# Exploring a nanobody interface on an acyl carrier protein

The target is an acyl carrier protein from Streptosporangiaceae, possibly one domain of a longer chain, and the binder is a 113-residue nanobody. Every structure and binding effect here is a computed prediction, not a laboratory measurement.

Target sequence: MQKFTLDDLKRVVGKCLGASEAAELTEESADTPFEKLGLDSLARYEVVTVIQEELRLPIPDDDVDQMATARMVLDYVNGRLAGVAP

Starting nanobody: QVQLVESGGGLVQPGRSLRLSCAASGYTVRLFNNAWYRQAPGKQRELVASIDYEGSTDYADSVKGRFTISRDNGKNTVYLQMNSLKPEDTAVYYCNVGYGNYWGQGTQVTVSS

Residues are numbered sequentially along each chain, without an antibody numbering scheme. The nanobody sits against helices near the target's C-terminus. In CDR1, its T28 hydrogen-bonds to target Q66, R30 pairs with target D63, and L31 and F32 lie against target Y76. From CDR2, Y53 and E54 reach target R80, while CDR3 meets target R71, D75 and N78.

Each variant is compared with the parent sequence, the best design up to that point. Replacements are always in the nanobody.

## 1. T28→E, R30→K, Y53→L

Nanobody T28 hydrogen-bonds to target Q66, and R30 forms a salt bridge with target D63. Its Y53 hydrogen-bonds to that same aspartate and rests against target Y76 and R80.

Computed binding drops sharply, and the variant has no reliable placement. Leucine cannot supply tyrosine's hydrogen bond and glutamate brings negative charge near an acidic patch, so either may contribute.

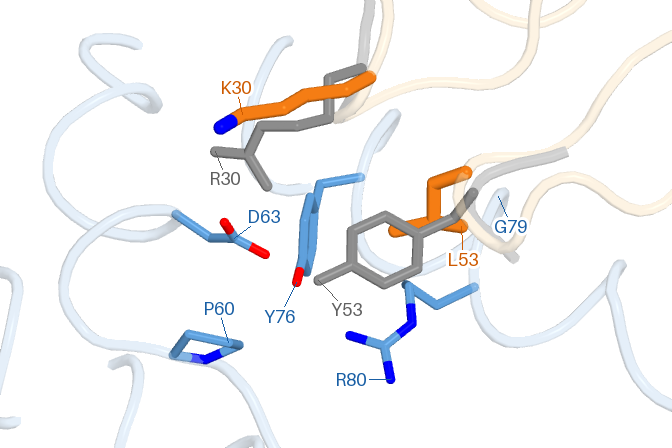
Y53→L and R30→K overlaid on the parent's pose near target D63, Y76 and R80, with old side chains gray, new ones orange and target residues blue. In every panel, a dashed line is a polar contact in that particular model; a bond that most other predictions lack is treated as absent in the text.

## 2. Y53→Q, E54→D

Here the nanobody's Y53, which spans target D63, Y76 and R80, changes along with E54, the salt-bridge partner of R80.

The variant is predicted to bind much worse, with no dependable pose. Glutamine can hydrogen-bond but has no ring, and the shorter aspartate may not reach the arginine.

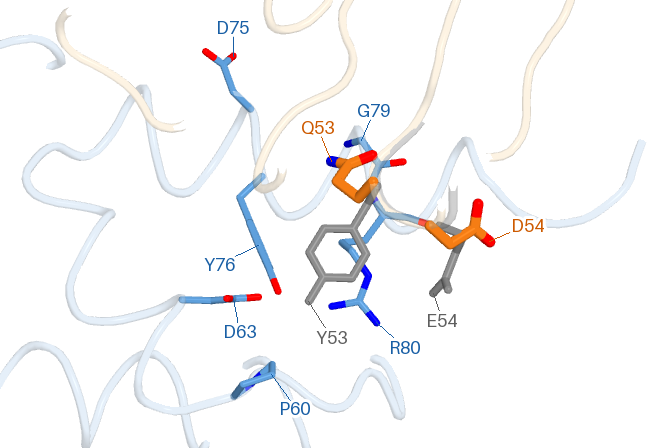
Y53→Q and E54→D overlaid on the parent's pose near target D63, Y76 and R80.

## 3. V29→I, L31→R, G100→E

Nanobody L31 nestles against target D63, Q66 and Y76, whereas V29 and G100 make no lasting contact.

The modelled interface deteriorates badly, leaving the binding position uncertain. Arginine might seem a match for target D63, but a long, charged chain probably fits poorly where leucine sits. The other replacements could also disturb their loops.

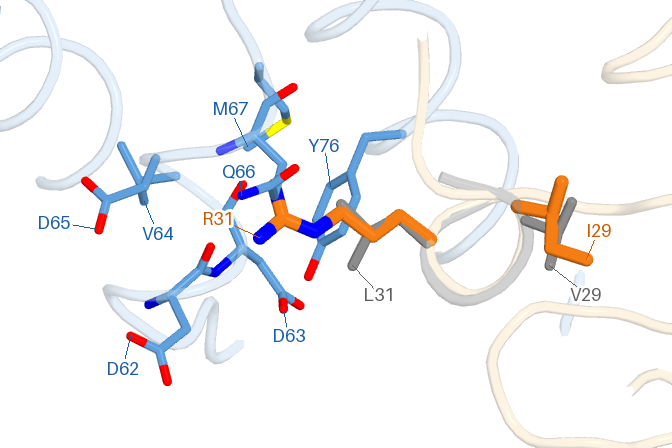
L31→R and V29→I overlaid on the parent's pose near target D63, Q66 and Y76.

## 4. R30→H, Y99→K

The nanobody's R30 pairs with target D63. Its Y99 lies over target N78 and G79, hydrogen-bonding to the N78 backbone.

These replacements are predicted to destabilize the complex greatly, and no clear pose emerges. Histidine is shorter than arginine and mostly neutral, making a lost salt bridge one plausible cause.

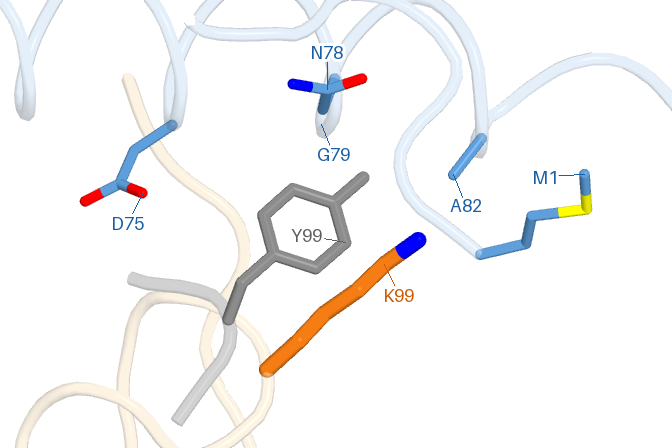
Y99→K overlaid on the parent's pose near target D75, N78 and G79.

## 5. T28→D, L31→Y, N33→H

All of these lie in CDR1, where T28 bonds to target Q66, L31 touches target D63, Q66 and Y76, and N33 meets target G79.

Computed binding goes far down, without a trustworthy placement. The larger rings at 31 and 33 may crowd the target's helices.

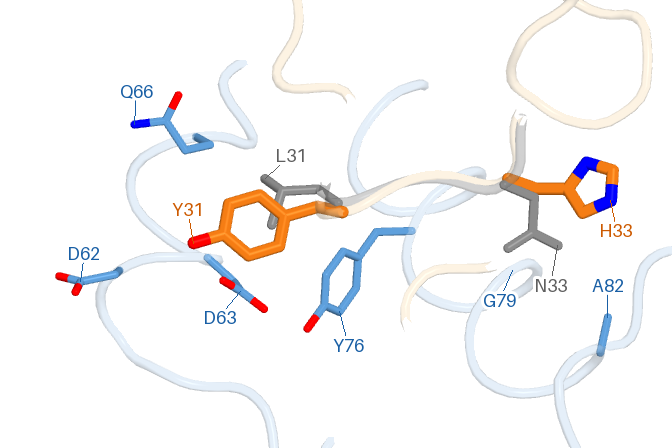
L31→Y and N33→H overlaid on the parent's pose near target Q66, Y76 and G79.

## 6. E54→A, G98→N

Nanobody E54 makes a salt bridge with target R80, and G98 only grazes target D75.

The pair is predicted to bind far worse, and the pose is unresolved. Alanine removes the charge, while asparagine may restrict a backbone shape that glycine allows.

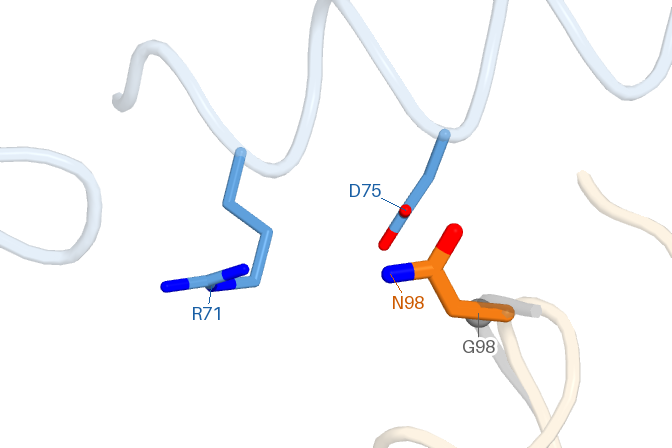
G98→N overlaid on the parent's pose near target R71 and D75.

## 7. F32→Y, D52→Y

The ring of nanobody F32 rests on target M72, D75 and Y76, while D52 contacts target G83.

The modelled interface deteriorates severely, with no settled arrangement. An added hydroxyl at 32 may be hard to accommodate, or the much larger residue at 52 may get in the way.

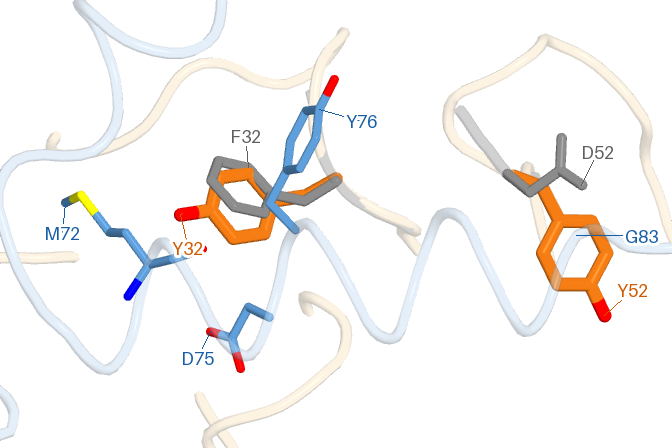
F32→Y and D52→Y overlaid on the parent's pose near target M72, Y76 and G83.

## 8. F32→H, N101→G

Nanobody F32 covers target M72, D75 and Y76. Its N101 leans on target R71 and hydrogen-bonds to D75.

Predicted binding falls steeply, and the variant cannot be placed with confidence. Histidine's smaller, polar ring probably suits the methionine and tyrosine less well, and glycine has no side chain to offer the aspartate.

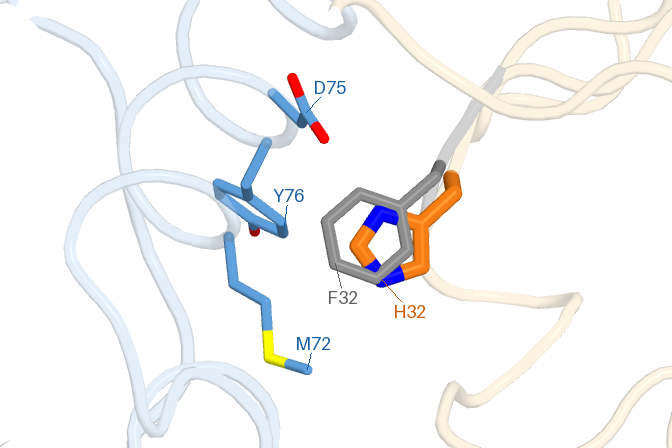
F32→H overlaid on the parent's pose near target M72, D75 and Y76.

## 9. G26→L, L31→I

Nanobody G26 just brushes target M72, and L31 sits against target D63, Q66 and Y76.

The variant is predicted to bind far better and becomes the parent sequence. I31 touches the same residues as leucine, and L26 still only brushes M72, so the contacts do not explain the gain. Replacing a flexible glycine may help hold CDR1 in shape.

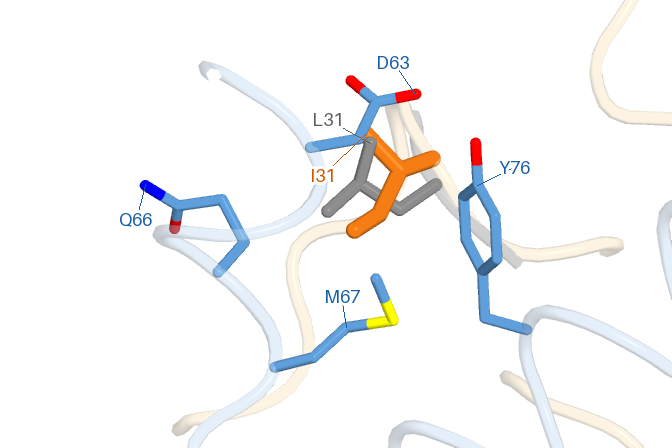
L31→I beside target D63, Q66, M67 and Y76.

## 10. I31→V, Y53→T

Nanobody I31 and Y53 both contact target D63 and Y76, with I31 also reaching Q66 and Y53 reaching R80.

Computed binding goes down heavily, and the pose is unreliable. Both new side chains are smaller, which may leave gaps around target Y76.

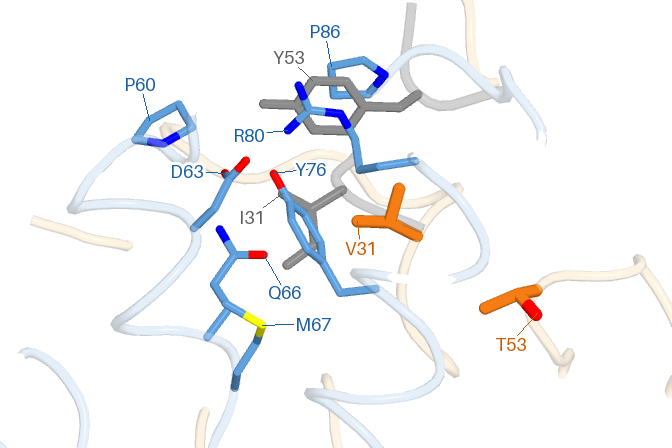
I31→V and Y53→T beside target D63, Q66, Y76 and R80.

## 11. D52→E, G98→L, N101→G

In this parent, the old residues all make only glancing contact: D52 with target G83, G98 with target D75, and N101 with target R71 and D75.

The combination is predicted to destabilize the complex severely, with no convincing placement. Such light contacts explain little, but removing one glycine and adding another could reshape CDR3.

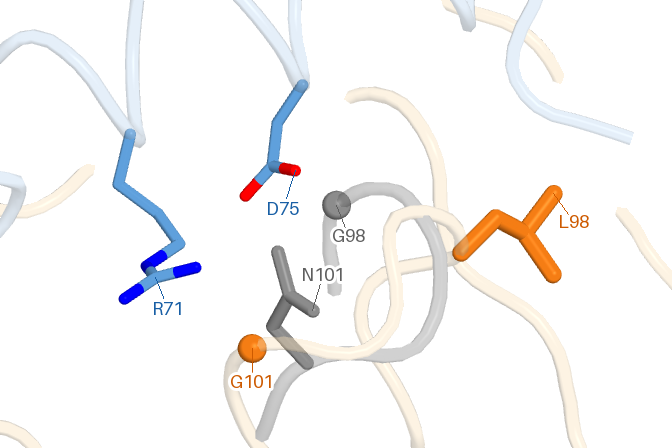
G98→L and N101→G overlaid on the parent's pose near target R71 and D75.

## 12. D52→T, Y99→L

Nanobody D52 skims target G83, while Y99 spreads across target D75, N78, G79 and A82.

The modelled interface improves, and both replacements are carried forward. L99 keeps contact with target N78 and G79, and T52 has no consistent partner. Nanobody E54 regains the salt bridge to target R80 seen in the starting design, perhaps because the loops settle differently.

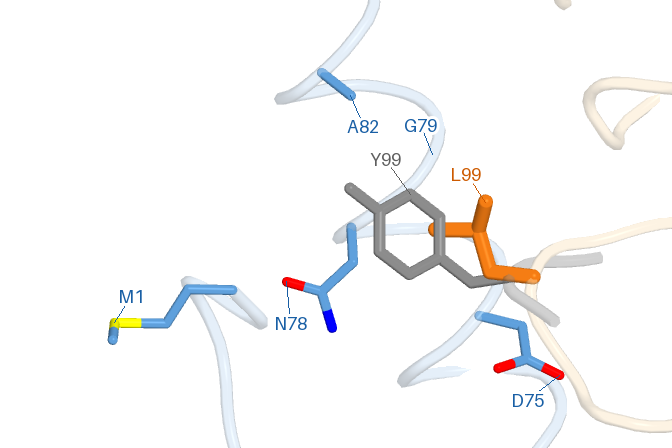
Y99→L beside target D75, N78, G79 and A82.

## 13. I31→V, Y53→R

Nanobody I31 lies against target D63, Q66 and Y76, and Y53 bridges target D63, Y76 and R80.

This variant is predicted to bind much worse, and its position is uncertain. Arginine could pair with D63, but it would also bring positive charge close to R80. Valine may again leave a gap.

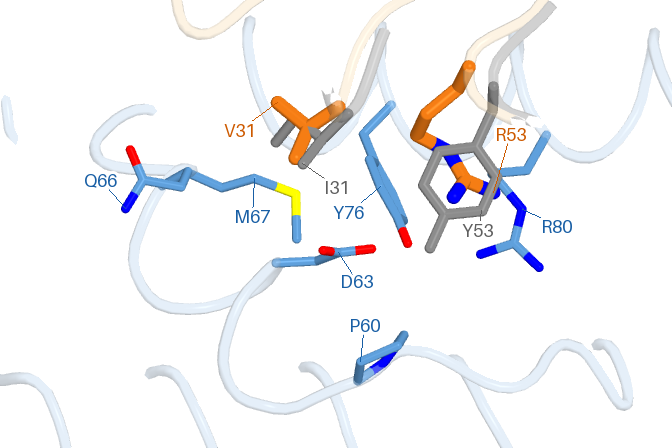
Y53→R and I31→V overlaid on the parent's pose near target D63, Y76 and R80.

## 14. F32→N, L99→H

Nanobody F32 contacts target M72, D75 and Y76, and L99 rests on target N78 and G79.

A large fall in computed binding follows, with no credible pose. Both replacements trade nonpolar surface for polar groups, and asparagine seems especially unlikely to fill the space of a phenyl ring.

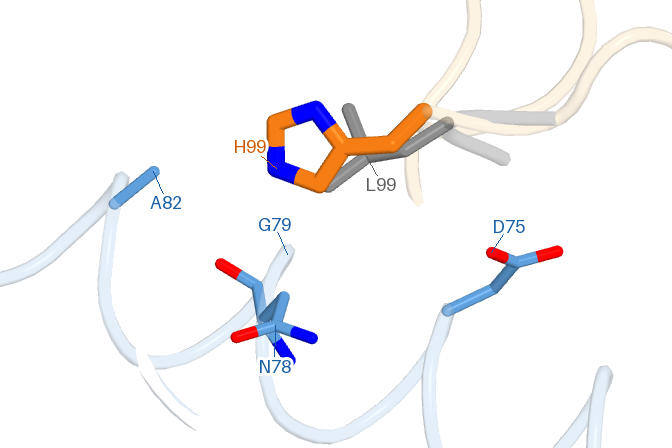
L99→H overlaid on the parent's pose near target N78, G79 and A82.

## 15. F32→L, Y53→W

The nanobody's F32 and Y53 both touch target Y76, with F32 extending to M72 and D75, and Y53 to D63 and R80.

The modelled interface deteriorates greatly and has no well-defined geometry. Hydrophobic character alone appears insufficient: leucine lacks the flat ring, and tryptophan is bulkier than tyrosine and lacks its hydroxyl.

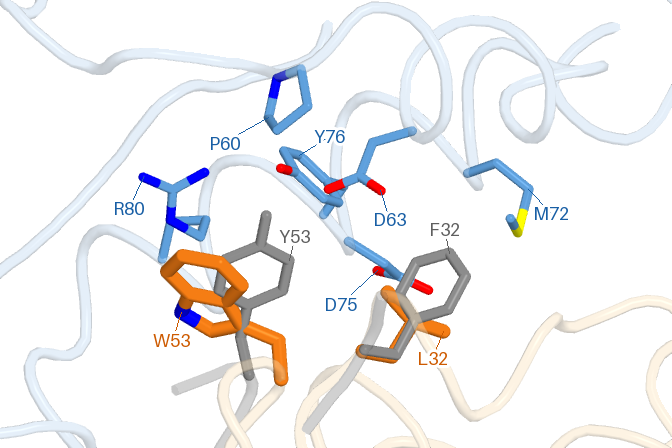
Y53→W and F32→L beside target D63, M72, Y76 and R80.

## 16. I31→L, L99→Y

Both replacements restore starting residues. In the parent, I31 meets target D63, Q66 and Y76, and L99 meets target N78 and G79.

Computed binding goes down. L31 keeps the same partners, while Y99 adds contact with target D75 and a hydrogen bond to the target's M1 backbone. Nanobody N33 shifts from target G79 to V84 and A85, T28 loses its packing against target Q66, and F32 loses target M72. The loosening of T28 and F32 may outweigh the new contacts.

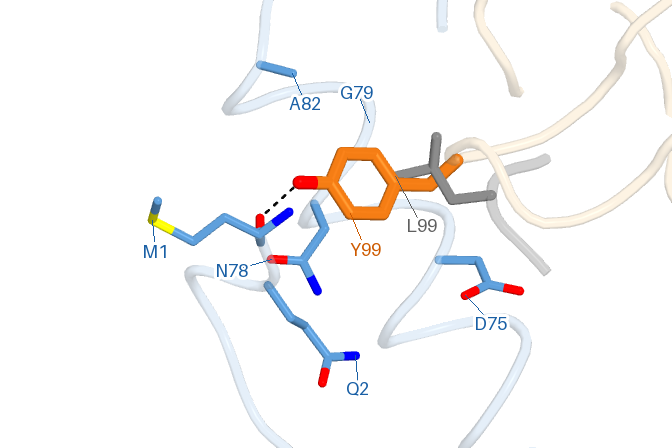
L99→Y beside target M1, D75, N78 and G79.

## 17. L26→G, T52→D, L99→Y

These reversions leave I31 as the only difference from the start. In the parent, L26 grazes target M72, T52 has no steady partner, and L99 lies on target N78 and G79.

The variant is predicted to bind far worse. G26 still grazes M72, D52 skims target G83, and Y99 adds target A82. Nanobody N101 engages target R71 and D75, but Y27 loses target D75 and E54 loses its salt bridge.

This sequence differs from variant 9 only at position 26, and it trails the parent by more. That suggests leucine there matters despite its slight contact.

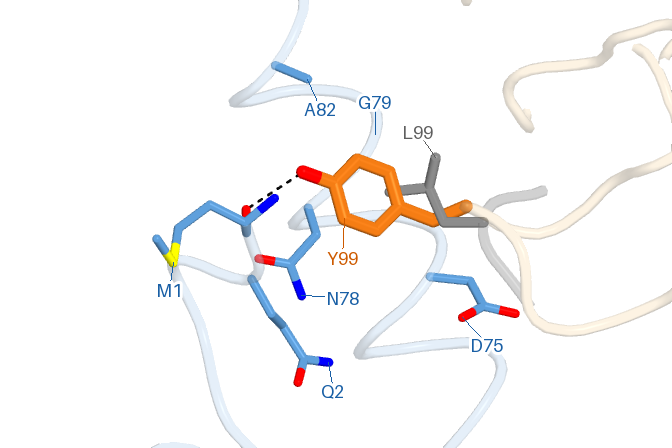
L99→Y beside target N78, G79 and A82.

## 18. Y53→D, L99→S

Nanobody Y53 hydrogen-bonds to target D63 and lies along Y76 and R80, while L99 covers target N78 and G79.

The changes are predicted to destabilize the complex strongly, leaving no dependable pose. Aspartate gives up the ring and puts negative charge near D63, which probably outweighs any attraction to R80.

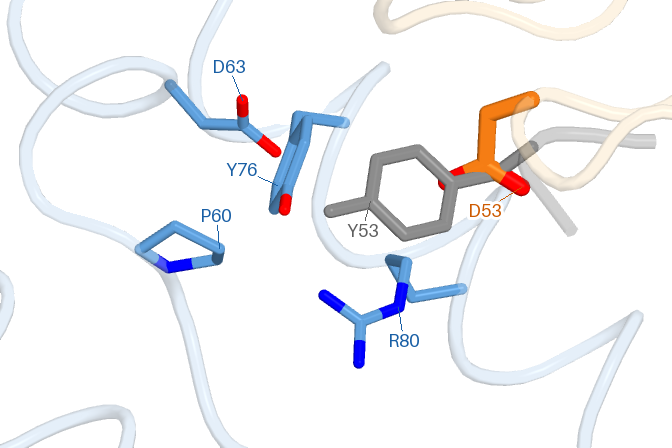
Y53→D beside target D63, Y76 and R80.

## 19. L26→I, L99→T, Y102→D

Nanobody L26 brushes target M72, L99 contacts target N78 and G79, and Y102 hydrogen-bonds to target D31 and R71.

Computed binding goes up, and all three replacements are kept. I26 still brushes M72, T99 only grazes target D75, and D102 has no stable partner. Meanwhile, nanobody N33 gains a hydrogen bond to the backbone of target V84 and settles against V84 and A85. A smaller CDR3 footprint may let the target's tail engage, though similar N33 contacts appear in variant 16 without a net benefit.

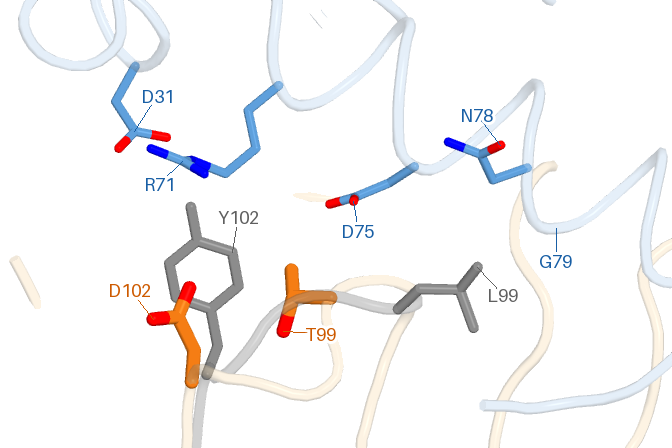
L99→T and Y102→D beside target D31, R71, D75 and N78.

## What this target wants

Variant 19 is the best design overall. It has a confidently modelled interface and is predicted to bind far better than the start, from which it differs by G26→I, L31→I, D52→T, Y99→T and Y102→D.

Final nanobody: QVQLVESGGGLVQPGRSLRLSCAASIYTVRIFNNAWYRQAPGKQRELVASITYEGSTDYADSVKGRFTISRDNGKNTVYLQMNSLKPEDTAVYYCNVGTGNDWGQGTQVTVSS

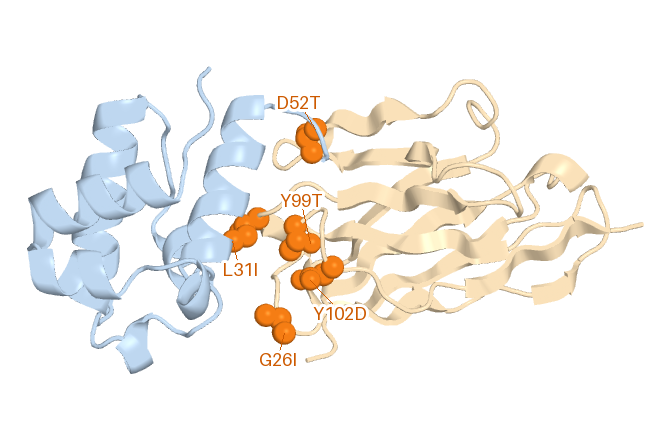
The final complex, with the target pale blue, the nanobody pale orange and side chains that differ from the start as orange spheres.

The predictions favor a snug nonpolar cluster around target Y76: isoleucine at nanobody position 31, phenylalanine at 32 and tyrosine at 53, where it also hydrogen-bonds to target D63. Every variant replacing F32 or Y53 is predicted to bind far worse, although each carries other replacements too.

Polar contacts surround that cluster in the final model. Nanobody Y27 bonds to target D75, T28 to target Q66, and R30 to target D63 and the D62 backbone. Nanobody N33 bonds to the backbone of target G79 and V84, framework Y37 to that of target P86, and T52 rests on target V84.

At the edges, the predictions favor leucine or isoleucine at nanobody position 26 and accept threonine at 52 and 99 and aspartate at 102, so CDR3 seems to need little direct contact. They argue against replacing G98, putting glycine at 101 or an acidic residue at 28, exchanging R30, and changing the size or polarity of the side chains that meet target Y76.